# Editing a nanobody against an HTH cro/C1-type domain-containing protein

The target is an HTH cro/C1-type domain-containing protein from Betaproteobacteria.

Target sequence: MYTPLKQARIRRGQTLADVAQAVETDDSTISRIENRKQSASPELAEKLARHFGNAVTEIEIIYPERFMQSEKA

Starting nanobody, numbered sequentially along the chain: QVQLVESGGGLVQAGGSLTLSCVASGRTSSLDFMGWFRQAPGKEREFVAAIDLKNGSTNYADSVKGRFTISRDDAKNTVYLQMNSLKPEETAVYYCAAVDLAELDEEDDPYQYWGQGTQVTVSS

Here is the predicted structure of the unmutated complex.
Amino acid sequence: MYTPLKQARIRRGQTLADVAQAVETDDSTISRIENRKQSASPELAEKLARHFGNAVTEIEIIYPERFMQSEKA
Amino acid sequence: QVQLVESGGGLVQAGGSLTLSCVASGRTSSLDFMGWFRQAPGKEREFVAAIDLKNGSTNYADSVKGRFTISRDDAKNTVYLQMNSLKPEETAVYYCAAVDLAELDEEDDPYQYWGQGTQVTVSS
Repeated sequence: MYTPLKQARIRRGQTLADVAQAVETDDSTISRIENRKQSASPELAEKLARHFGNAVTEIEIIYPERFMQSEKA
Repeated sequence: QVQLVESGGGLVQAGGSLTLSCVASGRTSSLDFMGWFRQAPGKEREFVAAIDLKNGSTNYADSVKGRFTISRDDAKNTVYLQMNSLKPEETAVYYCAAVDLAELDEEDDPYQYWGQGTQVTVSS
């Protein structure tokens, strides 16, 4: 059960470092957000969504649990 | 081990269409994603499209949305990339790749398995 952010990163073949560099943060921050160990700020969520060309949206990044329930079934 | 073999590359005029195929063999039931990447001369390899082999959902690079379609035939262990309205800048070697999430190393490239690549040349 991967968050929408983690799935987007993996599907596009990007490492944590690739994403971190693109949004100007460190890779541990990306790891914690995509694994639901840390919340994304609205500003960081916007940068992430833009980086992925809306393959994952701000709302999916900020509220990943709303989009993970269908995968639990 | 998984082996990936691409086919379908070639020469095509701008505005034309081409379908790439990727046949997977070996431990294919463990794969979670398959996708296509491309590398143009003098550029870094870039993502084109991917499909989730478990639920069928697709993802595309912005530059190809609406023109390219990724699909699969589970009976043949084959993934296809239908490329329409091709542009000269899409000339590249196209690679098939696959992910087994159980073997994922978060510090490395998520895609563990790669094909040999197939050349696509789009002439103006």

Every structure and binding change described here is a computed prediction, not a measurement.

## CDR3 and CDR1 along the target's helix

The first step makes two edits in the binder's CDR3, Glu106→Asp and Asp108→Glu, which together seem to help predicted binding. Glu106 forms a salt bridge with the target's Lys6, whereas the shorter Asp pairs with both Lys6 and Arg9. Both acids lie near the target's like-charged Glu34, and residue 108 only grazes target Thr15 in either form. The extra salt bridge is a plausible cause, though neither edit is tested alone. This variant becomes the parent sequence, on which the next edits are made.

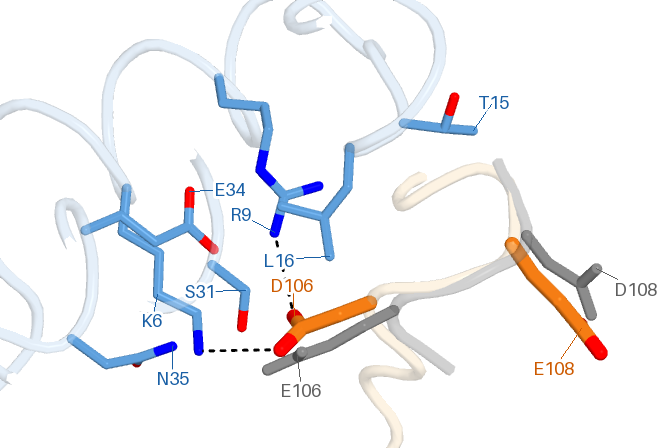
Glu106→Asp and Asp108→Glu near target Lys6, Arg9, Thr15 and Glu34, with old side chains in gray, new ones in orange and target residues in blue. Only one of the repeated predictions is pictured each time, with dashes for its possible hydrogen bonds; only those that persist from model to model count as bonds in the text.

Phe33→Tyr, when placed in CDR1 of the parent sequence, favorably shifts predicted binding. Both rings rest against the target's Ile10 and Arg11, so the contacts do not explain the gain. The added hydroxyl may suit a spot where a hydrophobic side chain adjoins a charged one. Tyr33 is carried forward.

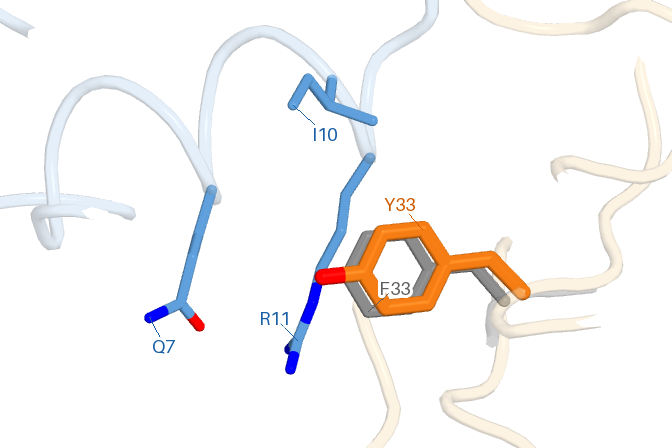
Phe33→Tyr beside target Gln7, Ile10 and Arg11.

## Around the target's Arg11 and Ile10

Due to Ser57→Arg in CDR2 and Tyr111→Gln in CDR3, the modelled interaction is severely undermined. In the parent, Ser57 hydrogen-bonds to target Arg11, while Tyr111 bonds to that residue's backbone and lies against Arg11 and Gly13. The variant cannot be placed on the target reliably. A positive charge beside Arg11 and the loss of an aromatic ring could each be responsible, and both edits are dropped.

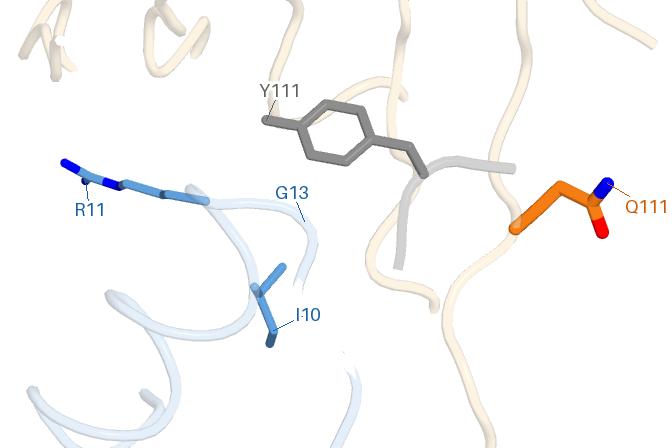
Tyr111→Gln near target Ile10, Arg11 and Gly13, with the variant laid onto the parent's pose.

The next step combines Tyr33→Phe with Asp109→Asn in CDR3 and weakens predicted binding. Phe33 still covers target Ile10 and Arg11, and residue 109 still skims Gly13 and Thr15, but the binder's Ser57 loses its hydrogen bond to Arg11. The decline is consistent with undoing the earlier gain at position 33, although Asn109 may contribute. The parent sequence stands.

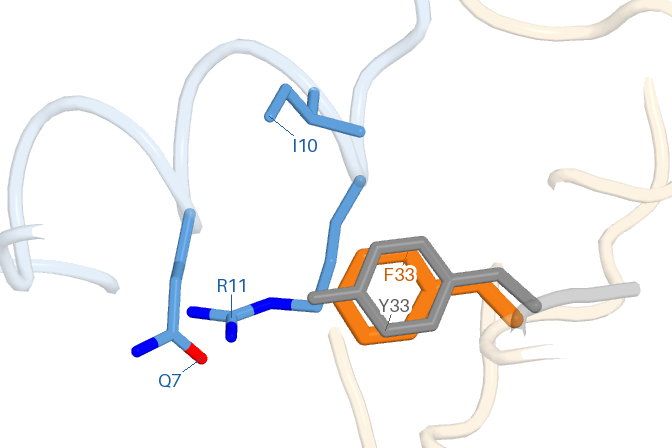
Tyr33→Phe beside target Gln7, Ile10 and Arg11.

Following Ser30→Ile in CDR1 and Leu104→Val in CDR3, the complex is predicted to be about equally stable. Residue 30 has no lasting contact with the target in either form. Leu104 touches target Tyr2 and Ile10, while the smaller Val reaches only Ile10. Meanwhile, binder Asp106 gains packing against Arg9 and a backbone hydrogen bond with Leu16, which may offset that loss. Neither edit is kept.

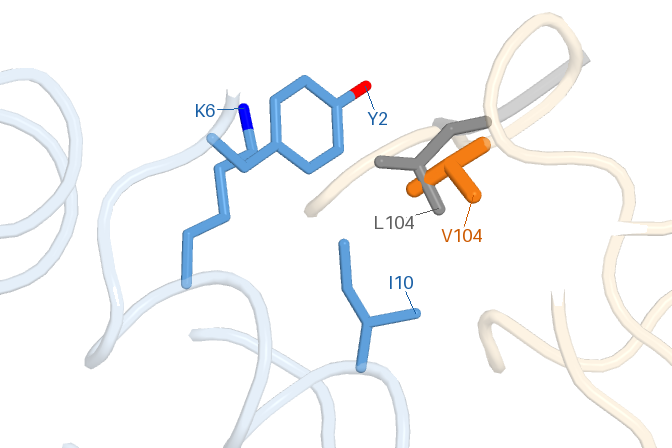
Leu104→Val near target Tyr2, Lys6 and Ile10.

Asp52→Glu in CDR2, with Leu101→Gly and Asp109→Asn in CDR3, seems to hurt predicted binding badly. Glu52 preserves the salt bridge to target Arg11, but Gly101 has no side chain to replace leucine's packing on Tyr2 and Ile10, and Asn109 drifts out of contact. The pose shifts, and binder Ser57, Asn59 and Tyr60 lose their hydrogen bonds to Arg11 and Arg12. New contacts, including a bond from binder Asp32 to Tyr2, evidently do not compensate. The edits are discarded.

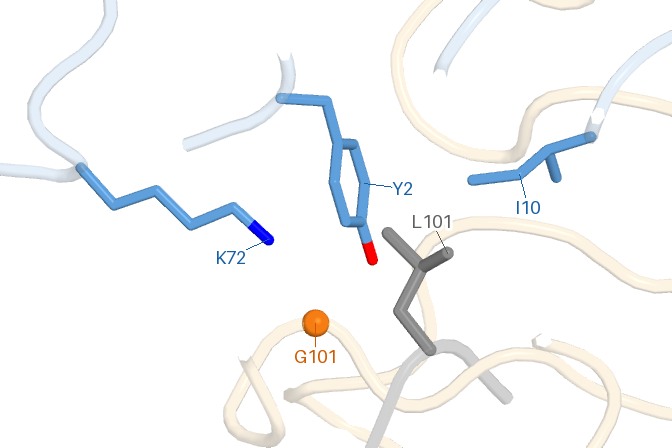
Leu101→Gly near target Tyr2, Ile10 and Lys72.

## CDR1 and its partner loops

Placing Tyr33→Phe and Glu108→Tyr in the parent sequence shifts predicted binding very unfavorably. Phe33 stays against target Ile10 and Arg11, and Tyr108 brushes Thr15 just as Glu does. Binder Leu104 loses touch with Tyr2, but that hardly explains so large a drop. Removing an acid from a loop facing a basic surface may add to the cost of losing the hydroxyl. The parent is retained.

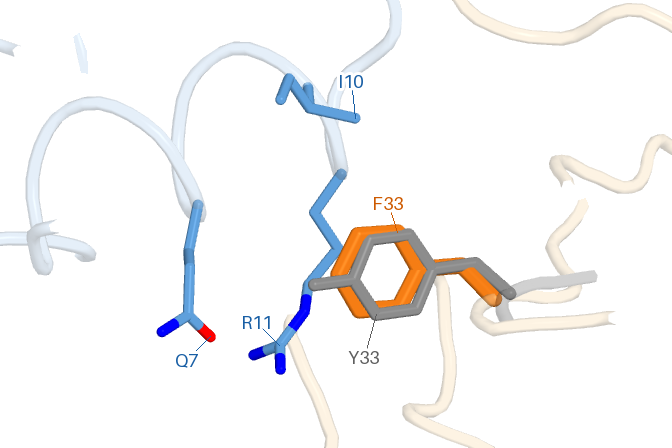
Tyr33→Phe next to target Gln7, Ile10 and Arg11.

With Tyr33→Phe, Ser57→Gln and Leu101→Arg, the modelled interaction is deeply undermined. No dependable pose emerges, so the new contacts are unknown. The step disturbs three contact points at once: the ring over target Ile10 and Arg11, the hydrogen bond to Arg11, and the leucine against Tyr2 and Ile10. A charged Arg101 is probably a poor match for that hydrophobic patch, but its share cannot be separated. None is carried forward.

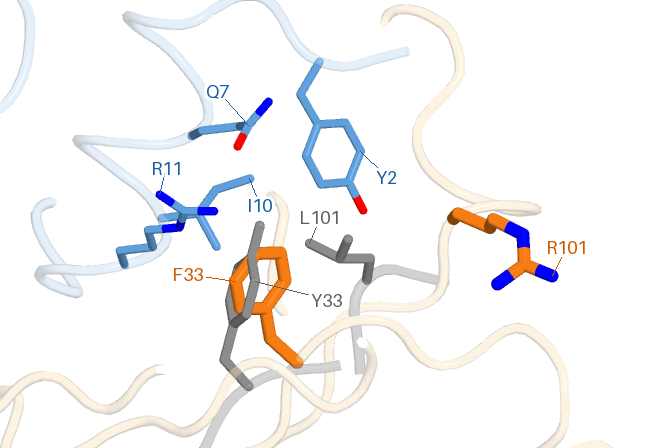
Tyr33→Phe and Leu101→Arg near target Tyr2, Gln7, Ile10 and Arg11.

Tyr33→Asn alone greatly weakens predicted binding. Where Tyr lies across target Ile10 and Arg11, the short Asn only just reaches Arg11. The binder also loses the Ser57 bond to Arg11 and the Leu104 contact with Tyr2. Polarity by itself therefore appears insufficient at position 33, which probably needs enough length to meet the helix. Tyr33 stays.

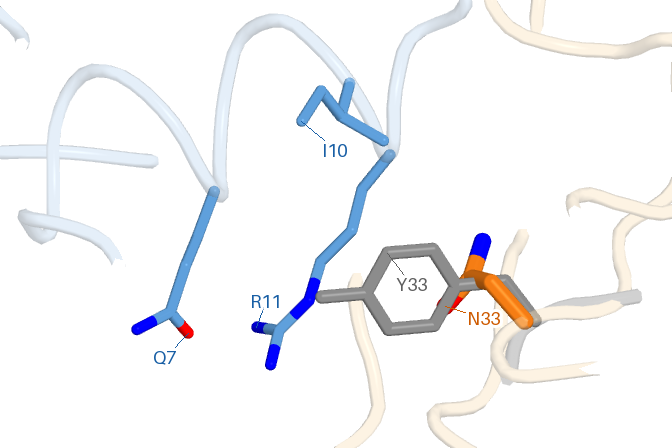
Tyr33→Asn beside target Gln7, Ile10 and Arg11.

## Binder acids and the target's basic residues

After Ser57→Gly, Asp106→Asn and Asp109→Asn, the complex is predicted to be far less stable. None of the three new residues holds a steady contact with the target. Gone are the hydrogen bond from position 57 to Arg11 and the salt bridges from position 106 to Lys6 and Arg9, along with its packing on Leu16. Asn resembles Asp in shape but lacks the charge, which makes position 106 a likely contributor. The parent sequence is unchanged.

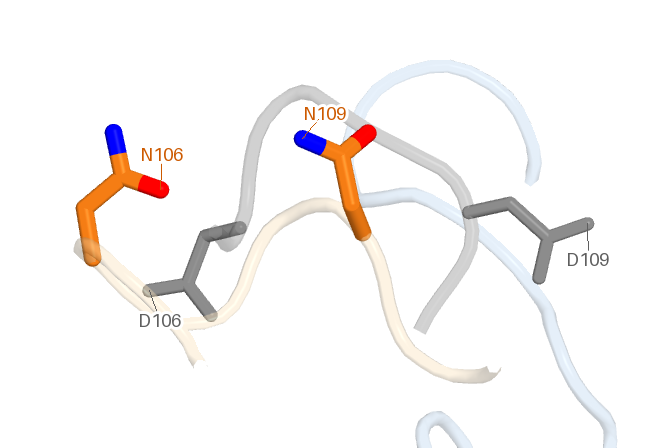
Asp106→Asn and Asp109→Asn, with the parent laid onto the new pose and no target residue near enough to draw.

Three CDR3 edits, Glu103→Leu, Glu107→Asp and Asp109→Asn, seem to help predicted binding. Their own contacts offer little explanation: residue 103 stays off the target, Asn109 lightly touches Gly13 and Thr15, and Asp107 moves near the target's like-charged Asp27. However, binder Asp106 gains packing on Arg9 and a backbone hydrogen bond with Leu16. The loop may be better seated, though the same gains accompany the neutral Ser30→Ile and Leu104→Val step. All three edits enter the parent sequence.

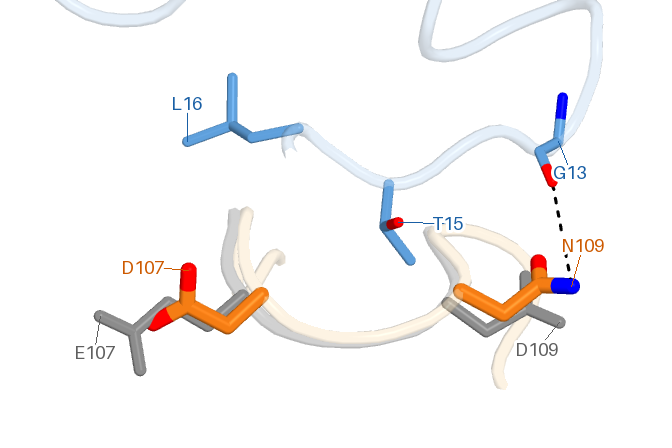
Glu107→Asp and Asp109→Asn near target Gly13, Thr15 and Leu16.

Asp52→Asn and Asn59→Asp, when placed in the parent's CDR2, favorably shift predicted binding. In effect, the pair relocates a negative charge. Position 52 gives up its salt bridge to target Arg11, and binder Ser57 loses its bond to the same residue. In exchange, position 59 goes from a hydrogen bond with Arg12 to packing and salt bridges with both Arg11 and Arg12. An acid seems better placed where it can serve both arginines, and the two edits are carried forward.

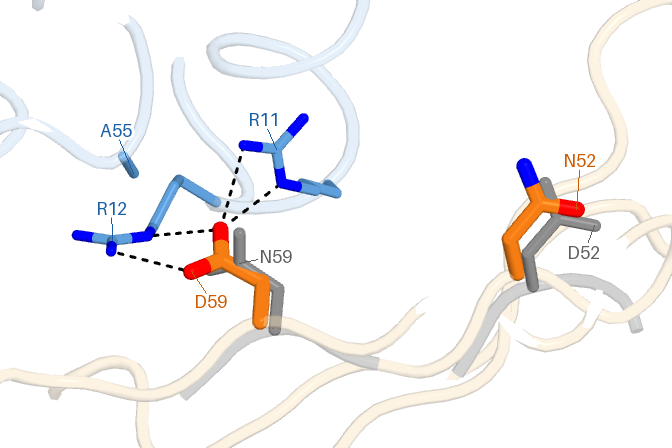
Asn59→Asp and Asp52→Asn near target Arg11, Arg12 and Ala55.

## The target's arginine pair

With Tyr33→Arg, the modelled interaction is essentially undisturbed. Arg33 packs against target Arg11 despite their like charges, and gives up tyrosine's contact with Ile10. In this parent, then, a ring is not required. Tyr and Arg share a long reach and a polar tip, a combination that both Phe and Asn lack and that this position may prefer. With nothing gained, Tyr33 remains.

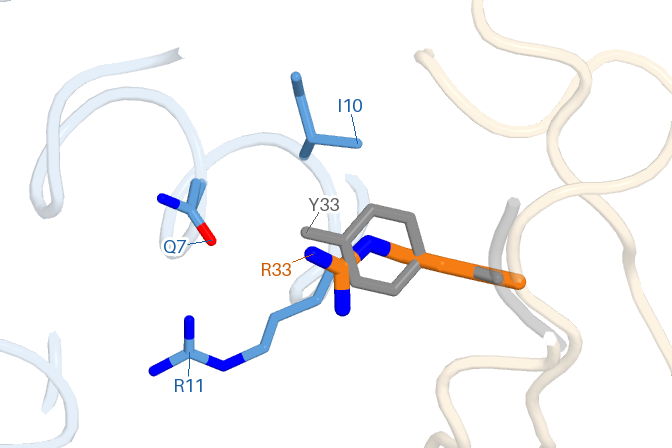
Tyr33→Arg beside target Gln7, Ile10 and Arg11.

Asp59→Gln together with Tyr111→Thr sharply weakens predicted binding, leaving no trustworthy pose. Neutral Gln cannot reproduce the salt bridges from Asp59 to target Arg11 and Arg12. Thr is probably too short to replace Tyr111, which bonds to the Arg11 backbone and packs against Arg11 and Gly13. Either loss could explain the result, and both edits are set aside.

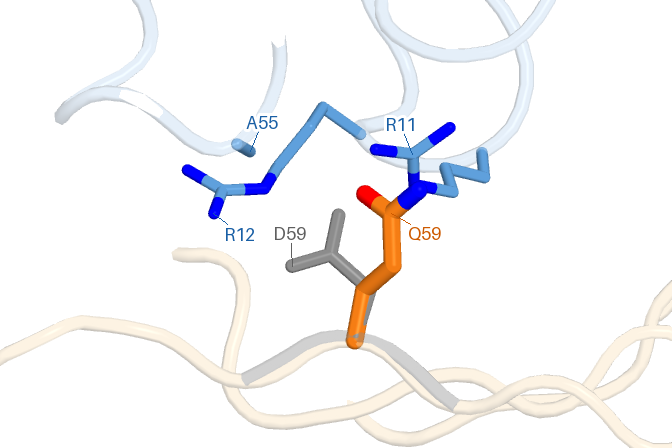
Asp59→Gln near target Arg11, Arg12 and Ala55, with the variant laid onto the parent's pose.

## CDR3 across the helix and adjoining loop

Following Pro110→Leu, the complex is predicted to be much less stable. Pro110 nestles against target Ile10, Gly13 and Gln14, where the helix gives way to a loop, and Leu keeps only Gly13. Binder Val99 also leaves Ile10, and Asp106 loses its salt bridge and packing with Arg9. New contacts from binder Tyr33 to Gln7 and Ala50 to Arg11 do not make up for this. Proline's rigid ring probably shapes CDR3 as well as fitting the surface, and it is retained.

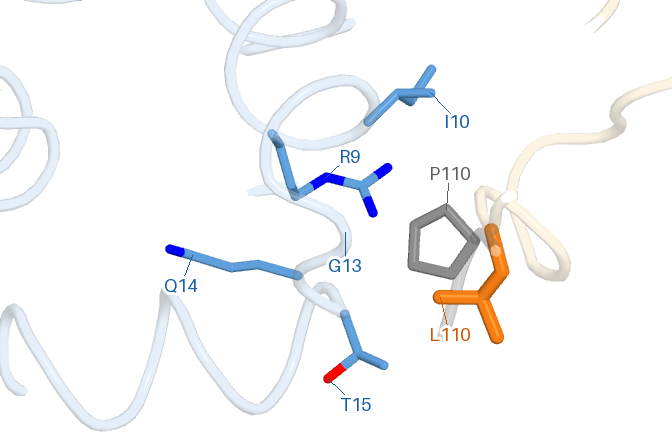
Pro110→Leu among target Arg9, Ile10, Gly13, Gln14 and Thr15.

Asp106→Trp and Tyr111→Lys seem to do great harm to predicted binding. Neither new residue keeps a stable contact, so the links from position 106 to target Lys6, Arg9 and Leu16 vanish, as do those from position 111 to Arg11 and Gly13. Binder Tyr33 gains a bond to Gln7 but leaves Ile10. Bulky Trp cannot form salt bridges, and Lys brings positive charge to a basic surface, so both are plausible causes. The parent stands.

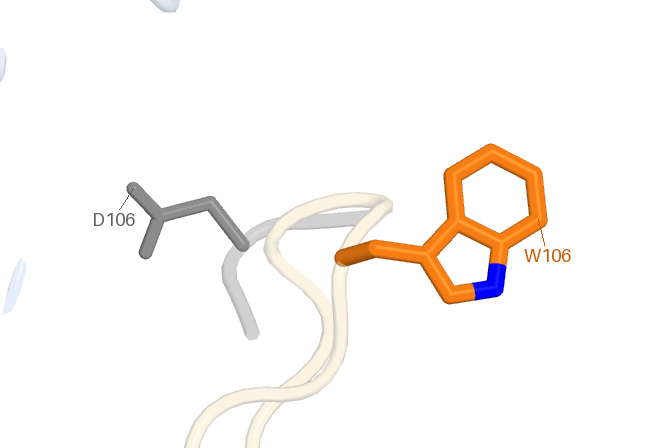
Asp106→Trp, with the parent laid onto the new pose and no target residue near enough to draw.

Placing Leu101→Thr and Leu104→Tyr in the parent sequence unfavorably shifts predicted binding. Each leucine touches both target Tyr2 and Ile10. Thr101 keeps only Tyr2, while Tyr104 keeps Ile10 and adds a hydrogen bond to Arg9, against which binder Asp106 no longer packs. The new bond apparently does not repay the thinner hydrophobic cover, and the edits are not kept.

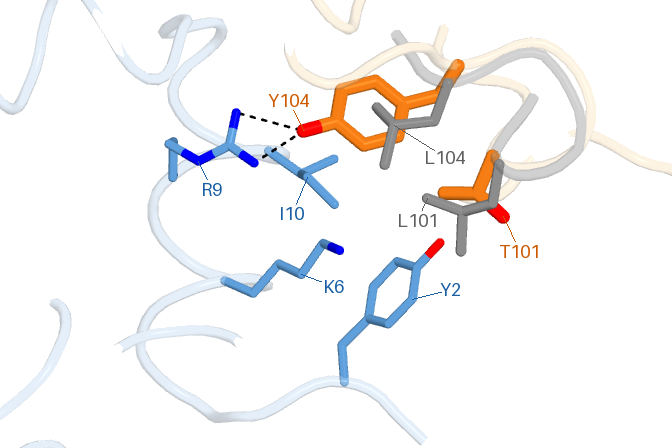
Leu104→Tyr and Leu101→Thr near target Tyr2, Lys6, Arg9 and Ile10.

## What this target wants from a binder

The best design overall is the parent sequence reached with Asp52→Asn and Asn59→Asp. It also carries Phe33→Tyr, Glu103→Leu, Glu106→Asp, Glu107→Asp, Asp108→Glu and Asp109→Asn. It is predicted to bind far better than the starting nanobody, with a confidently modelled interface.

Final sequence: QVQLVESGGGLVQAGGSLTLSCVASGRTSSLDYMGWFRQAPGKEREFVAAINLKNGSTDYADSVKGRFTISRDDAKNTVYLQMNSLKPEETAVYYCAAVDLALLDDDENPYQYWGQGTQVTVSS

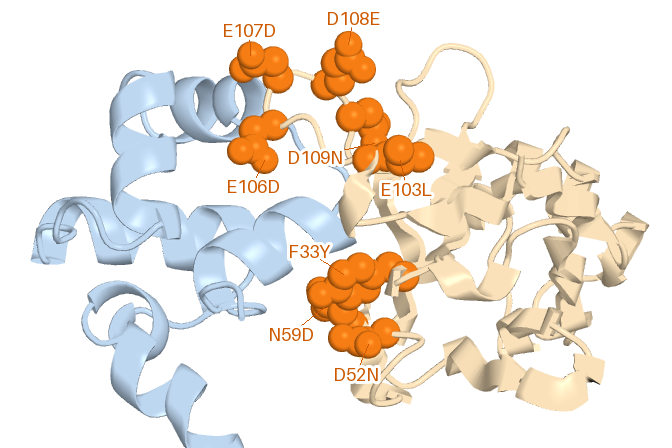
The whole final complex, with the target in pale blue, the binder in pale orange and side chains that differ from the start as orange spheres.

The predictions favor acids placed where each can reach two of the target's basic residues: binder Asp59 at Arg11 and Arg12, and Asp106 at Lys6 and Arg9. Between these sites, they favor hydrophobic cover for target Tyr2 and Ile10 from binder Leu101 and Leu104, with Val99 also on Ile10. Position 33 appears to need a long side chain with a polar tip, such as Tyr or Arg.

Where the target's helix ends, the models favor keeping the compact Pro110 and the aromatic Tyr111, which bonds to the Arg11 backbone. Binder Asn109 bonds to the Gly13 backbone, and framework residues Phe37, Phe47 and Tyr60 hold Arg12.

The predictions argue against shortening residue 33 to Asn or replacing Pro110 with Leu, each tested alone. They also disfavor neutralizing Asp59 or Asp106, replacing Leu101 or Tyr111, and adding positive charge at binder positions 57, 101 or 111, although that evidence comes only from combined edits.